# Side-chain swaps at a nanobody interface with FliS

The target was FliS, a flagellar secretion chaperone from Bacillota: MAINNPYQQYKQNSINTATPAELTLMLYNGAIKFSLMAKMAMEEKNIEKTNEAILRAQAIVQELNMTLNMDYEISKEFRALYTFVLEKLLDANIQKKTSIIDDEVMPILEGMRDNWKLAIEEAKKPAGVQNVGSANAGV

The starting nanobody (VHH) was: EVKLVESGGGLVQPGGSLRLSCAASGSISSLLAVGWYRQTPGKQRDLVADIYPAGYITYGDSVKGRFTISRDNTKNTVYLQMNSLKPEDTAVYYCYGLTYSLNDYWGQGTQVTVSS

Predicted starting complex, target first:
Amino acid sequence: MAINNPYQQYKQNSINTATPAELTLMLYNGAIKFSLMAKMAMEEKNIEKTNEAILRAQAIVQELNMTLNMDYEISKEFRALYTFVLEKLLDANIQKKTSIIDDEVMPILEGMRDNWKLAIEEAKKPAGVQNVGSANAGV
Amino acid sequence: EVKLVESGGGLVQPGGSLRLSCAASGSISSLLAVGWYRQTPGKQRDLVADIYPAGYITYGDSVKGRFTISRDNTKNTVYLQMNSLKPEDTAVYYCYGLTYSLNDYWGQGTQVTVSS
């Protein structure tokens, strides 16, 4: 029984029209890293480092946004999520409020990264191999 | 494994122009971001400009409107065109590369001095 994964379908077409799927995963990781660096800089009250980290995080999300193939309906949802993240990064920077990063930015970025990881792993499986249930995720 | 080499620094009068070049040893298109930072003695390195693979560009506030970053993938080179130079632009300019693995690479730096 095949698992129908809309992220899998989108990922395949992104490979044909944008950066490879593994590079997209690294973009999510980069956006997460710089969002966390912005949070740390806000906690230190370092305005210059906060601005730089926010700009870097926004640049990476804009890179993701600019490479969307809008021929796919799922891309409308991706654009909405990216646009929301860009707005919340700005709001966090203006308000100097780290809870916006924790509660509104990070869940979206980490969720999209995790879904992209799953799509990459599913593309590697031979045809007919069923996805077994999750194993114990020891630390 | 990425080597960045700057050129084009020097002495220029206020109001003048200068163009920096950065040659990469690997493919510049393999970098997530490539651009320029600058540093004055006793201060941290500050972002001047960088460019991303889809063409998104960021500029530092103090150089926006005066500096232009560009790249030529066929020559594996990044350029910084600096116009309307001011004494406060005096610094060592470093070429910067960020890999998709989030590793930072820095050039050796080139001195830019804006003085009459």

All structures and binding effects here were predicted by computer, and none was measured in a lab. Numbering is sequential along each chain and follows no antibody scheme.

The site was a helical face of FliS. The nanobody's CDR3 covered a largely nonpolar patch around target Leu23, Met26, Leu27 and Phe34, while CDR2 lay along target Arg56 to Met66. Between them, CDR1's Leu32 touched target Leu27 and Ile60. Framework Tyr37 hydrogen-bonded to target Glu52 and Arg56.

## CDR2 and the flanking loops

With Pro53His, predicted binding was improved. The CDR2 proline had only rested against target Glu63, whereas histidine hydrogen-bonded to it. Offering a donor to that carboxylate probably explained the gain, and this mutant became the running best.

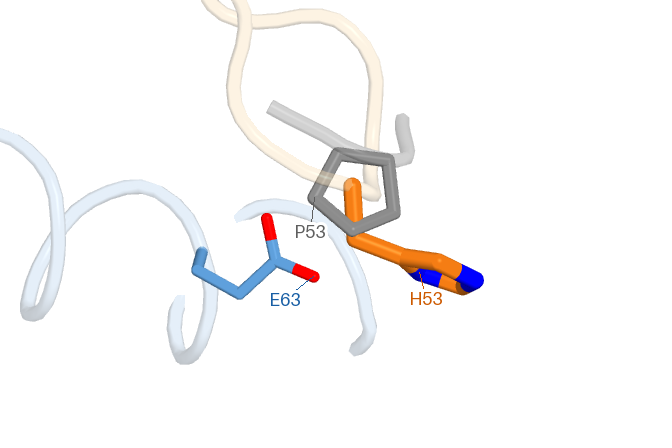
Pro53His beside target Glu63, with the old binder laid onto the new pose (old side chain gray, new orange, target blue). In every panel, a dashed line is a polar contact in that particular model; the discussion ignores those that don't recur across predictions.

Tyr56Gly/Leu98Ile/Tyr100Ser scored far below the running best and could not be placed reliably on FliS. CDR2's Tyr56 had covered target Ala59 and Gln62, and CDR3's Tyr100 had covered target Leu23, Met26 and Leu27, while Leu98 had no steady contact by this stage. Removing two large rings was the likely problem, though the swaps were not separated.

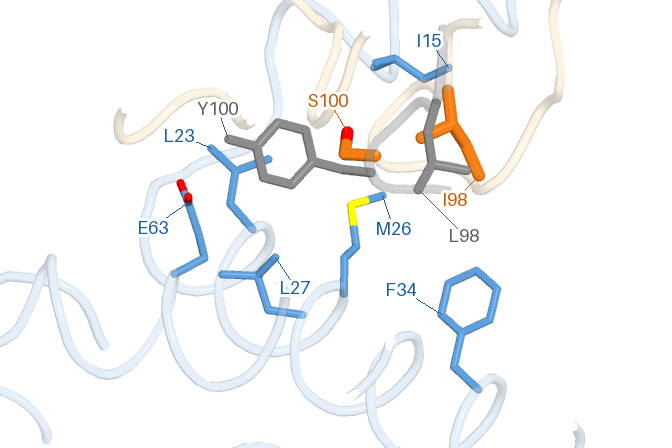
Tyr100Ser and Leu98Ile on the earlier pose, near target Leu23, Met26, Leu27 and Phe34.

Ser30Lys/Tyr52Arg/Ser101Ala greatly reduced predicted binding and also left the pose uncertain. The serines, in CDR1 and CDR3, had only grazed target Asn16 and Met26, but CDR2's Tyr52 had hydrogen-bonded to target Arg56 and leaned on Ala59. Putting a positive charge beside the target's arginine may have compounded the loss of the ring.

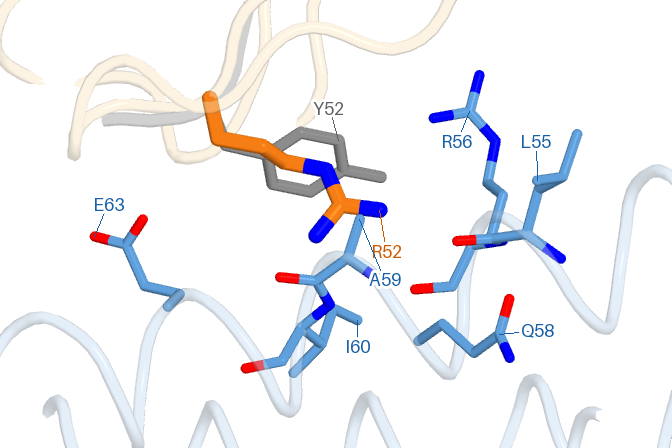
Tyr52Arg on the earlier pose, near target Arg56 and Ala59.

Ser30Ala/Tyr56Arg/Tyr105Thr scored below the running best. Position 30 still brushed target Asn16, and CDR3 position 105 had no lasting contact either way. The new arginine kept target Gln62 but lost Ala59, suggesting that a flexible, charged chain covered this spot less well than a flat ring.

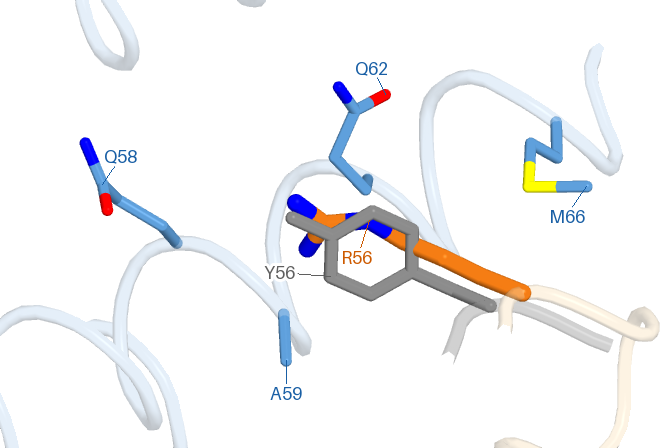
Tyr56Arg with target Ala59, Gln62 and Met66.

Thr58Ile/Leu98Ile/Thr99Asp scored above the running best, and all three swaps were carried forward. In CDR2, threonine had touched only target Leu55, while the more hydrophobic isoleucine also reached Ala59. In CDR3, Ile98 picked up target Phe34, and position 99 still had no steady partner. Framework Leu47 met target Glu52, although framework Asp46 came near the like-charged target Glu48. Better nonpolar packing was a plausible cause, but no single swap could be credited.

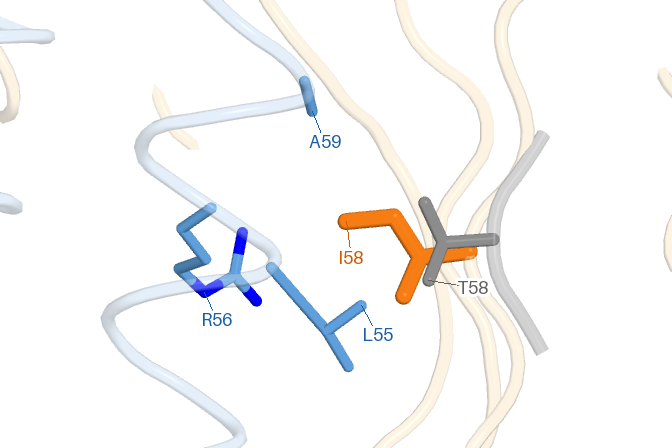
Thr58Ile with target Leu55, Arg56 and Ala59.

Tyr52Ile, on its own, sharply reduced predicted binding, and no dependable complex emerged. Isoleucine is hydrophobic, but offers neither the flat ring that had lain on target Ala59 nor a hydroxyl for target Arg56.

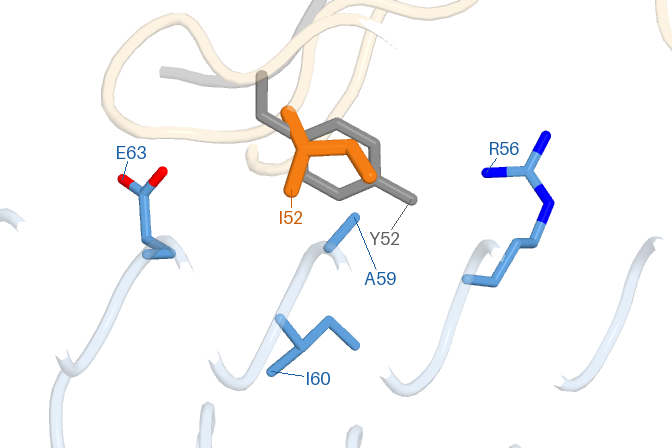
Tyr52Ile on the earlier pose, near target Arg56, Ala59 and Ile60.

Tyr52His also scored far below the running best, with its placement unresolved. A smaller polar ring was evidently no substitute, so the position seemed to need tyrosine's size and shape.

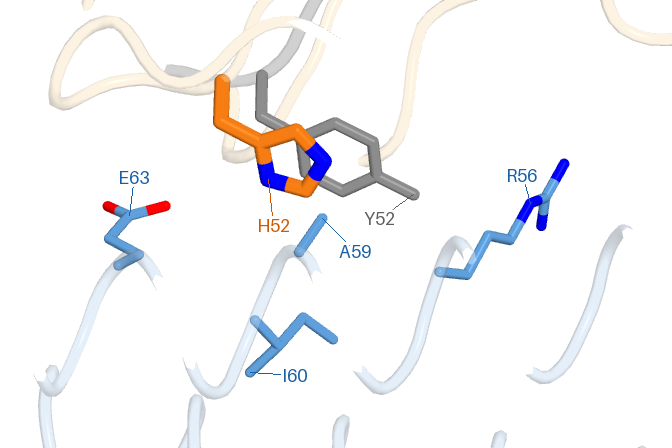
Tyr52His with target Arg56, Ala59 and Glu63.

## CDR3 and the nonpolar patch

For Ile98Pro, predicted binding was greatly reduced. The contact with target Phe34 disappeared, and proline, which lacks a backbone NH, may also have distorted the base of CDR3. Binder Asp46 no longer sat near target Glu48, but that did not compensate.

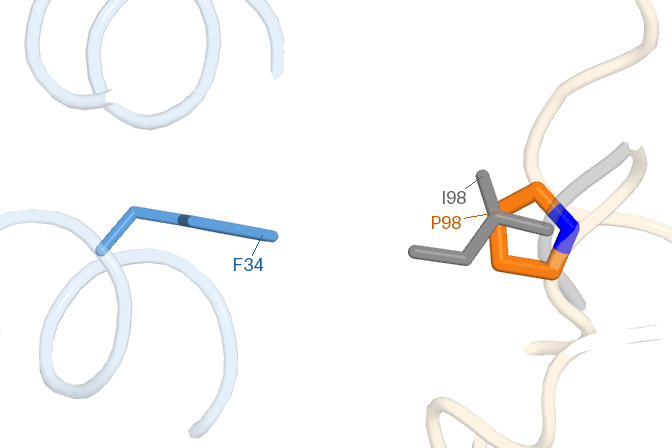
Ile98Pro with target Phe34.

Ala33Gly/Ser101Leu improved predicted binding and became the running best. Where serine had scarcely reached target Met26, leucine settled against target Lys11, Ile15 and Met26. Binder Asp99 now touched target Ile15, Asn103 hydrogen-bonded to target Lys11, and His53 recovered its bond to target Glu63, while binder Tyr37, Leu47 and Ile58 each lost some packing. Leucine's added nonpolar surface was the most obvious explanation. CDR1 position 33 made no steady contact before or after, but glycine could have helped indirectly.

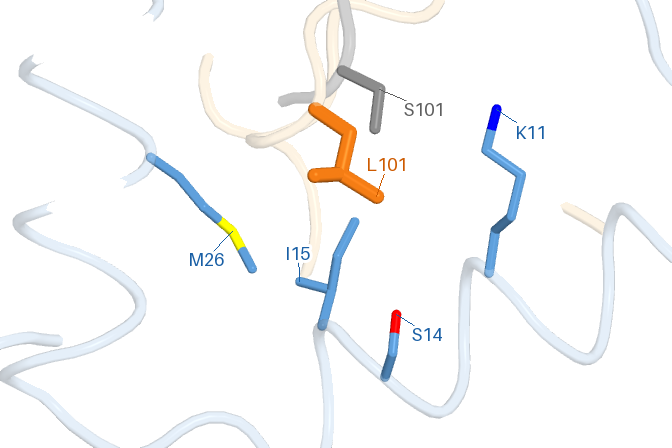
Ser101Leu with target Lys11, Ile15 and Met26.

## Around target Glu63 and Leu27

Ala54Tyr scored below the running best. This CDR2 position kept its backbone hydrogen bond to target Glu63, but traded packing against target Met66 for Glu63 and Thr67. Binder His53 switched to a backbone bond with that glutamate, Gly55 added another, and Leu32 lost target Leu27 and Glu63. The bulky ring appeared to rearrange its neighbors at a net cost.

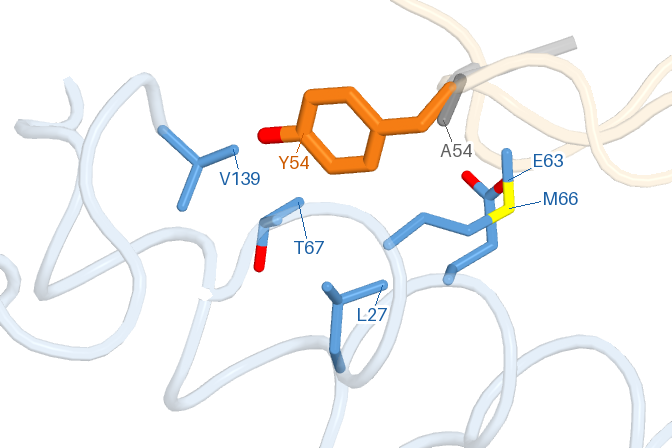
Ala54Tyr with target Glu63, Met66 and Thr67.

Leu32Tyr left predicted binding much reduced. Tyrosine still touched target Leu27 and Ile60 but lost Glu63. Binder Asn103 also lost its hydrogen bond to target Lys11, while framework Gln44 gained one to target Glu48. The ring may have been too large for the space leucine filled.

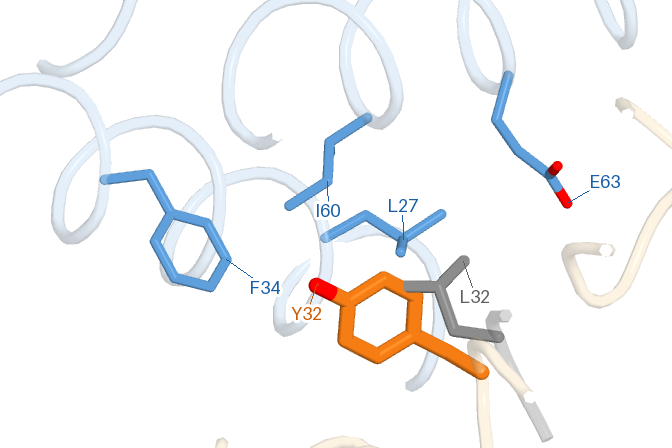
Leu32Tyr with target Leu27, Ile60 and Glu63.

## Across the three loops

Leu102Pro scored far below the running best. Proline kept this CDR3 position's contacts with target Gly30 and Lys33, but Leu101 lost target Met26, Asn103 lost its bond to target Lys11, and Ala54 lost target Met66. That pattern suggested a backbone constraint that displaced other residues.

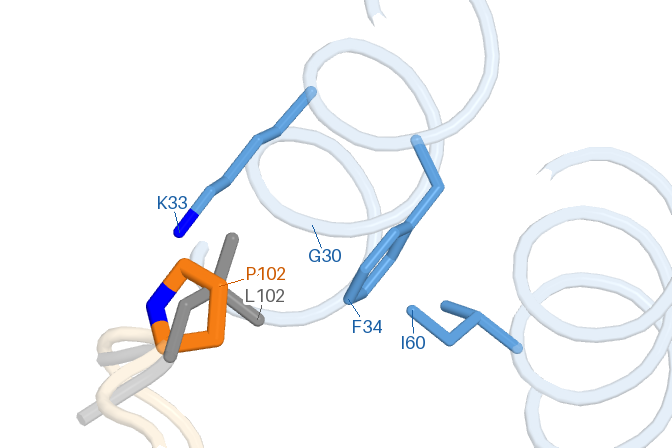
Leu102Pro with target Gly30, Lys33 and Phe34.

With Ile58Gln/Asp99Ser, predicted binding was reduced. Glutamine lay against target Leu55, which isoleucine by then only skimmed. Serine, however, gave up target Ile15, while Tyr100 lost target Met26 and Asn103 its bond to target Lys11. The contacts pointed to a loosened CDR3, though either swap could have contributed.

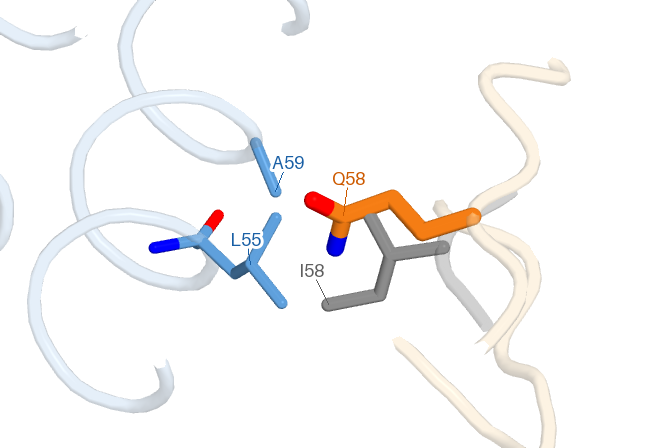
Ile58Gln with target Leu55 and Ala59.

Gly55Ile scored far below the running best and gave no trustworthy pose. The glycine had hardly touched target Met66, so lost contacts did not explain this. The CDR2 turn may need backbone angles that a branched residue cannot easily adopt, or may lack room for a side chain.

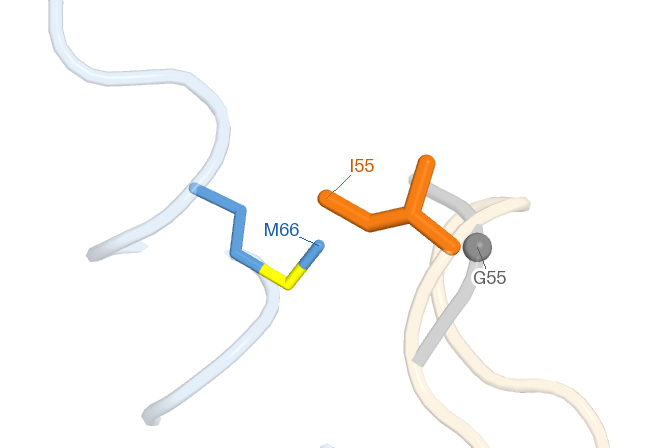
Gly55Ile on the earlier pose, near target Met66.

Leu32Phe/Tyr56Phe reduced predicted binding by a wide margin. Binder Phe32 retained all of leucine's partners, and Phe56 kept target Ala59 and Gln62 while losing Met66. So small a change hardly accounted for the drop. Crowding at position 32 would fit the Leu32Tyr result, but the missing hydroxyl at 56 may also have mattered.

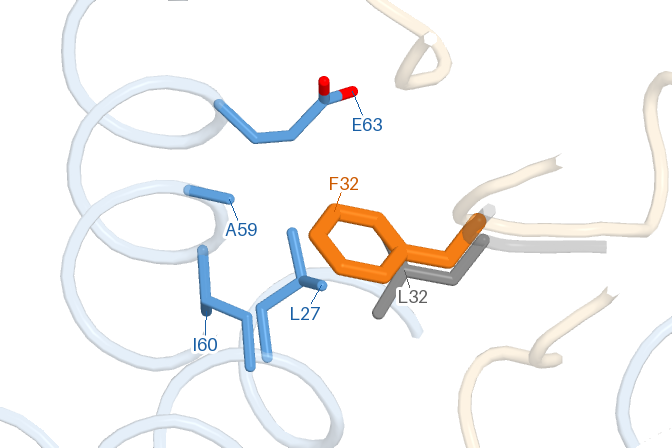
Leu32Phe with target Leu27, Ile60 and Glu63.

The Tyr100Phe/Leu102Phe/Tyr105Phe mutant scored far below the running best. Position 100 lost target Ile15, position 105 lost a glancing contact with target Gln12, and Phe102 spread onto target Asn29 and Phe34. CDR2 gained contacts with target Glu63, but binder Leu32 lost all its packing. The extra bulk at 102 may have levered CDR1 away, though that swap was not tested alone.

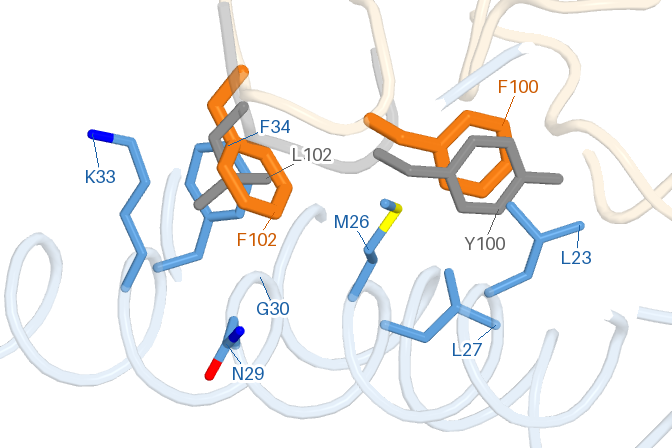
Tyr100Phe and Leu102Phe with target Leu23, Met26, Gly30 and Phe34.

For Tyr52Glu/Tyr100Asn, predicted binding was severely reduced, with no convincing placement on FliS. Tyr52 had rested on target Ala59, and Tyr100 on target Ile15, Leu23, Met26 and Leu27. Smaller, strongly polar side chains presumably could not cover these nonpolar surfaces.

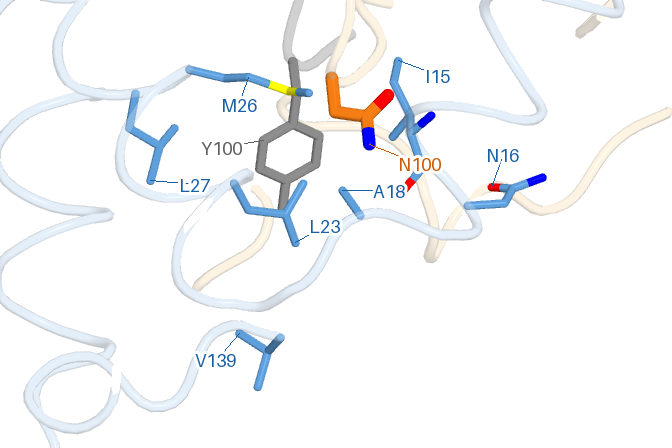
Tyr100Asn on the earlier pose, near target Ile15, Leu23, Met26 and Leu27.

## The whole interface

The best design overall was Ala33Gly/Pro53His/Thr58Ile/Leu98Ile/Thr99Asp/Ser101Leu, which scored far above the start and had a confidently predicted interface.

Its sequence was: EVKLVESGGGLVQPGGSLRLSCAASGSISSLLGVGWYRQTPGKQRDLVADIYHAGYIIYGDSVKGRFTISRDNTKNTVYLQMNSLKPEDTAVYYCYGIDYLLNDYWGQGTQVTVSS

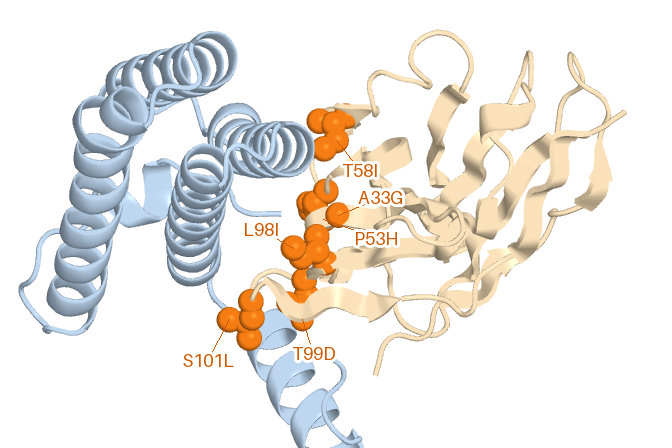
The final complex, with FliS pale blue, the nanobody pale orange and side chains changed from the start as orange spheres.

On the nonpolar patch of FliS, the predictions favored a CDR3 with Tyr100 flanked by aliphatic side chains: Ile98 on target Phe34, Leu101 on target Ile15 and Met26, and Leu102 over target Gly30. Binder Asp99 and Asn103 supported the edge at target Ile15 and Lys11.

Along the helix carrying target Ala59, they favored tyrosines at binder positions 52 and 56, a hydrogen-bond donor at 53 for target Glu63, and small residues at 54 and 55. Leucine suited position 32 between the two surfaces, and framework Tyr37 kept its hydrogen bonds. Only Pro53His was isolated as a gain, so the other retained swaps were supported only as sets.

The predictions argued against replacing the interface tyrosines, putting proline at 98 or 102, and adding bulk at 32, 54 or 55. Extra contacts at one position did not pay when they came with the loss of Leu32's packing.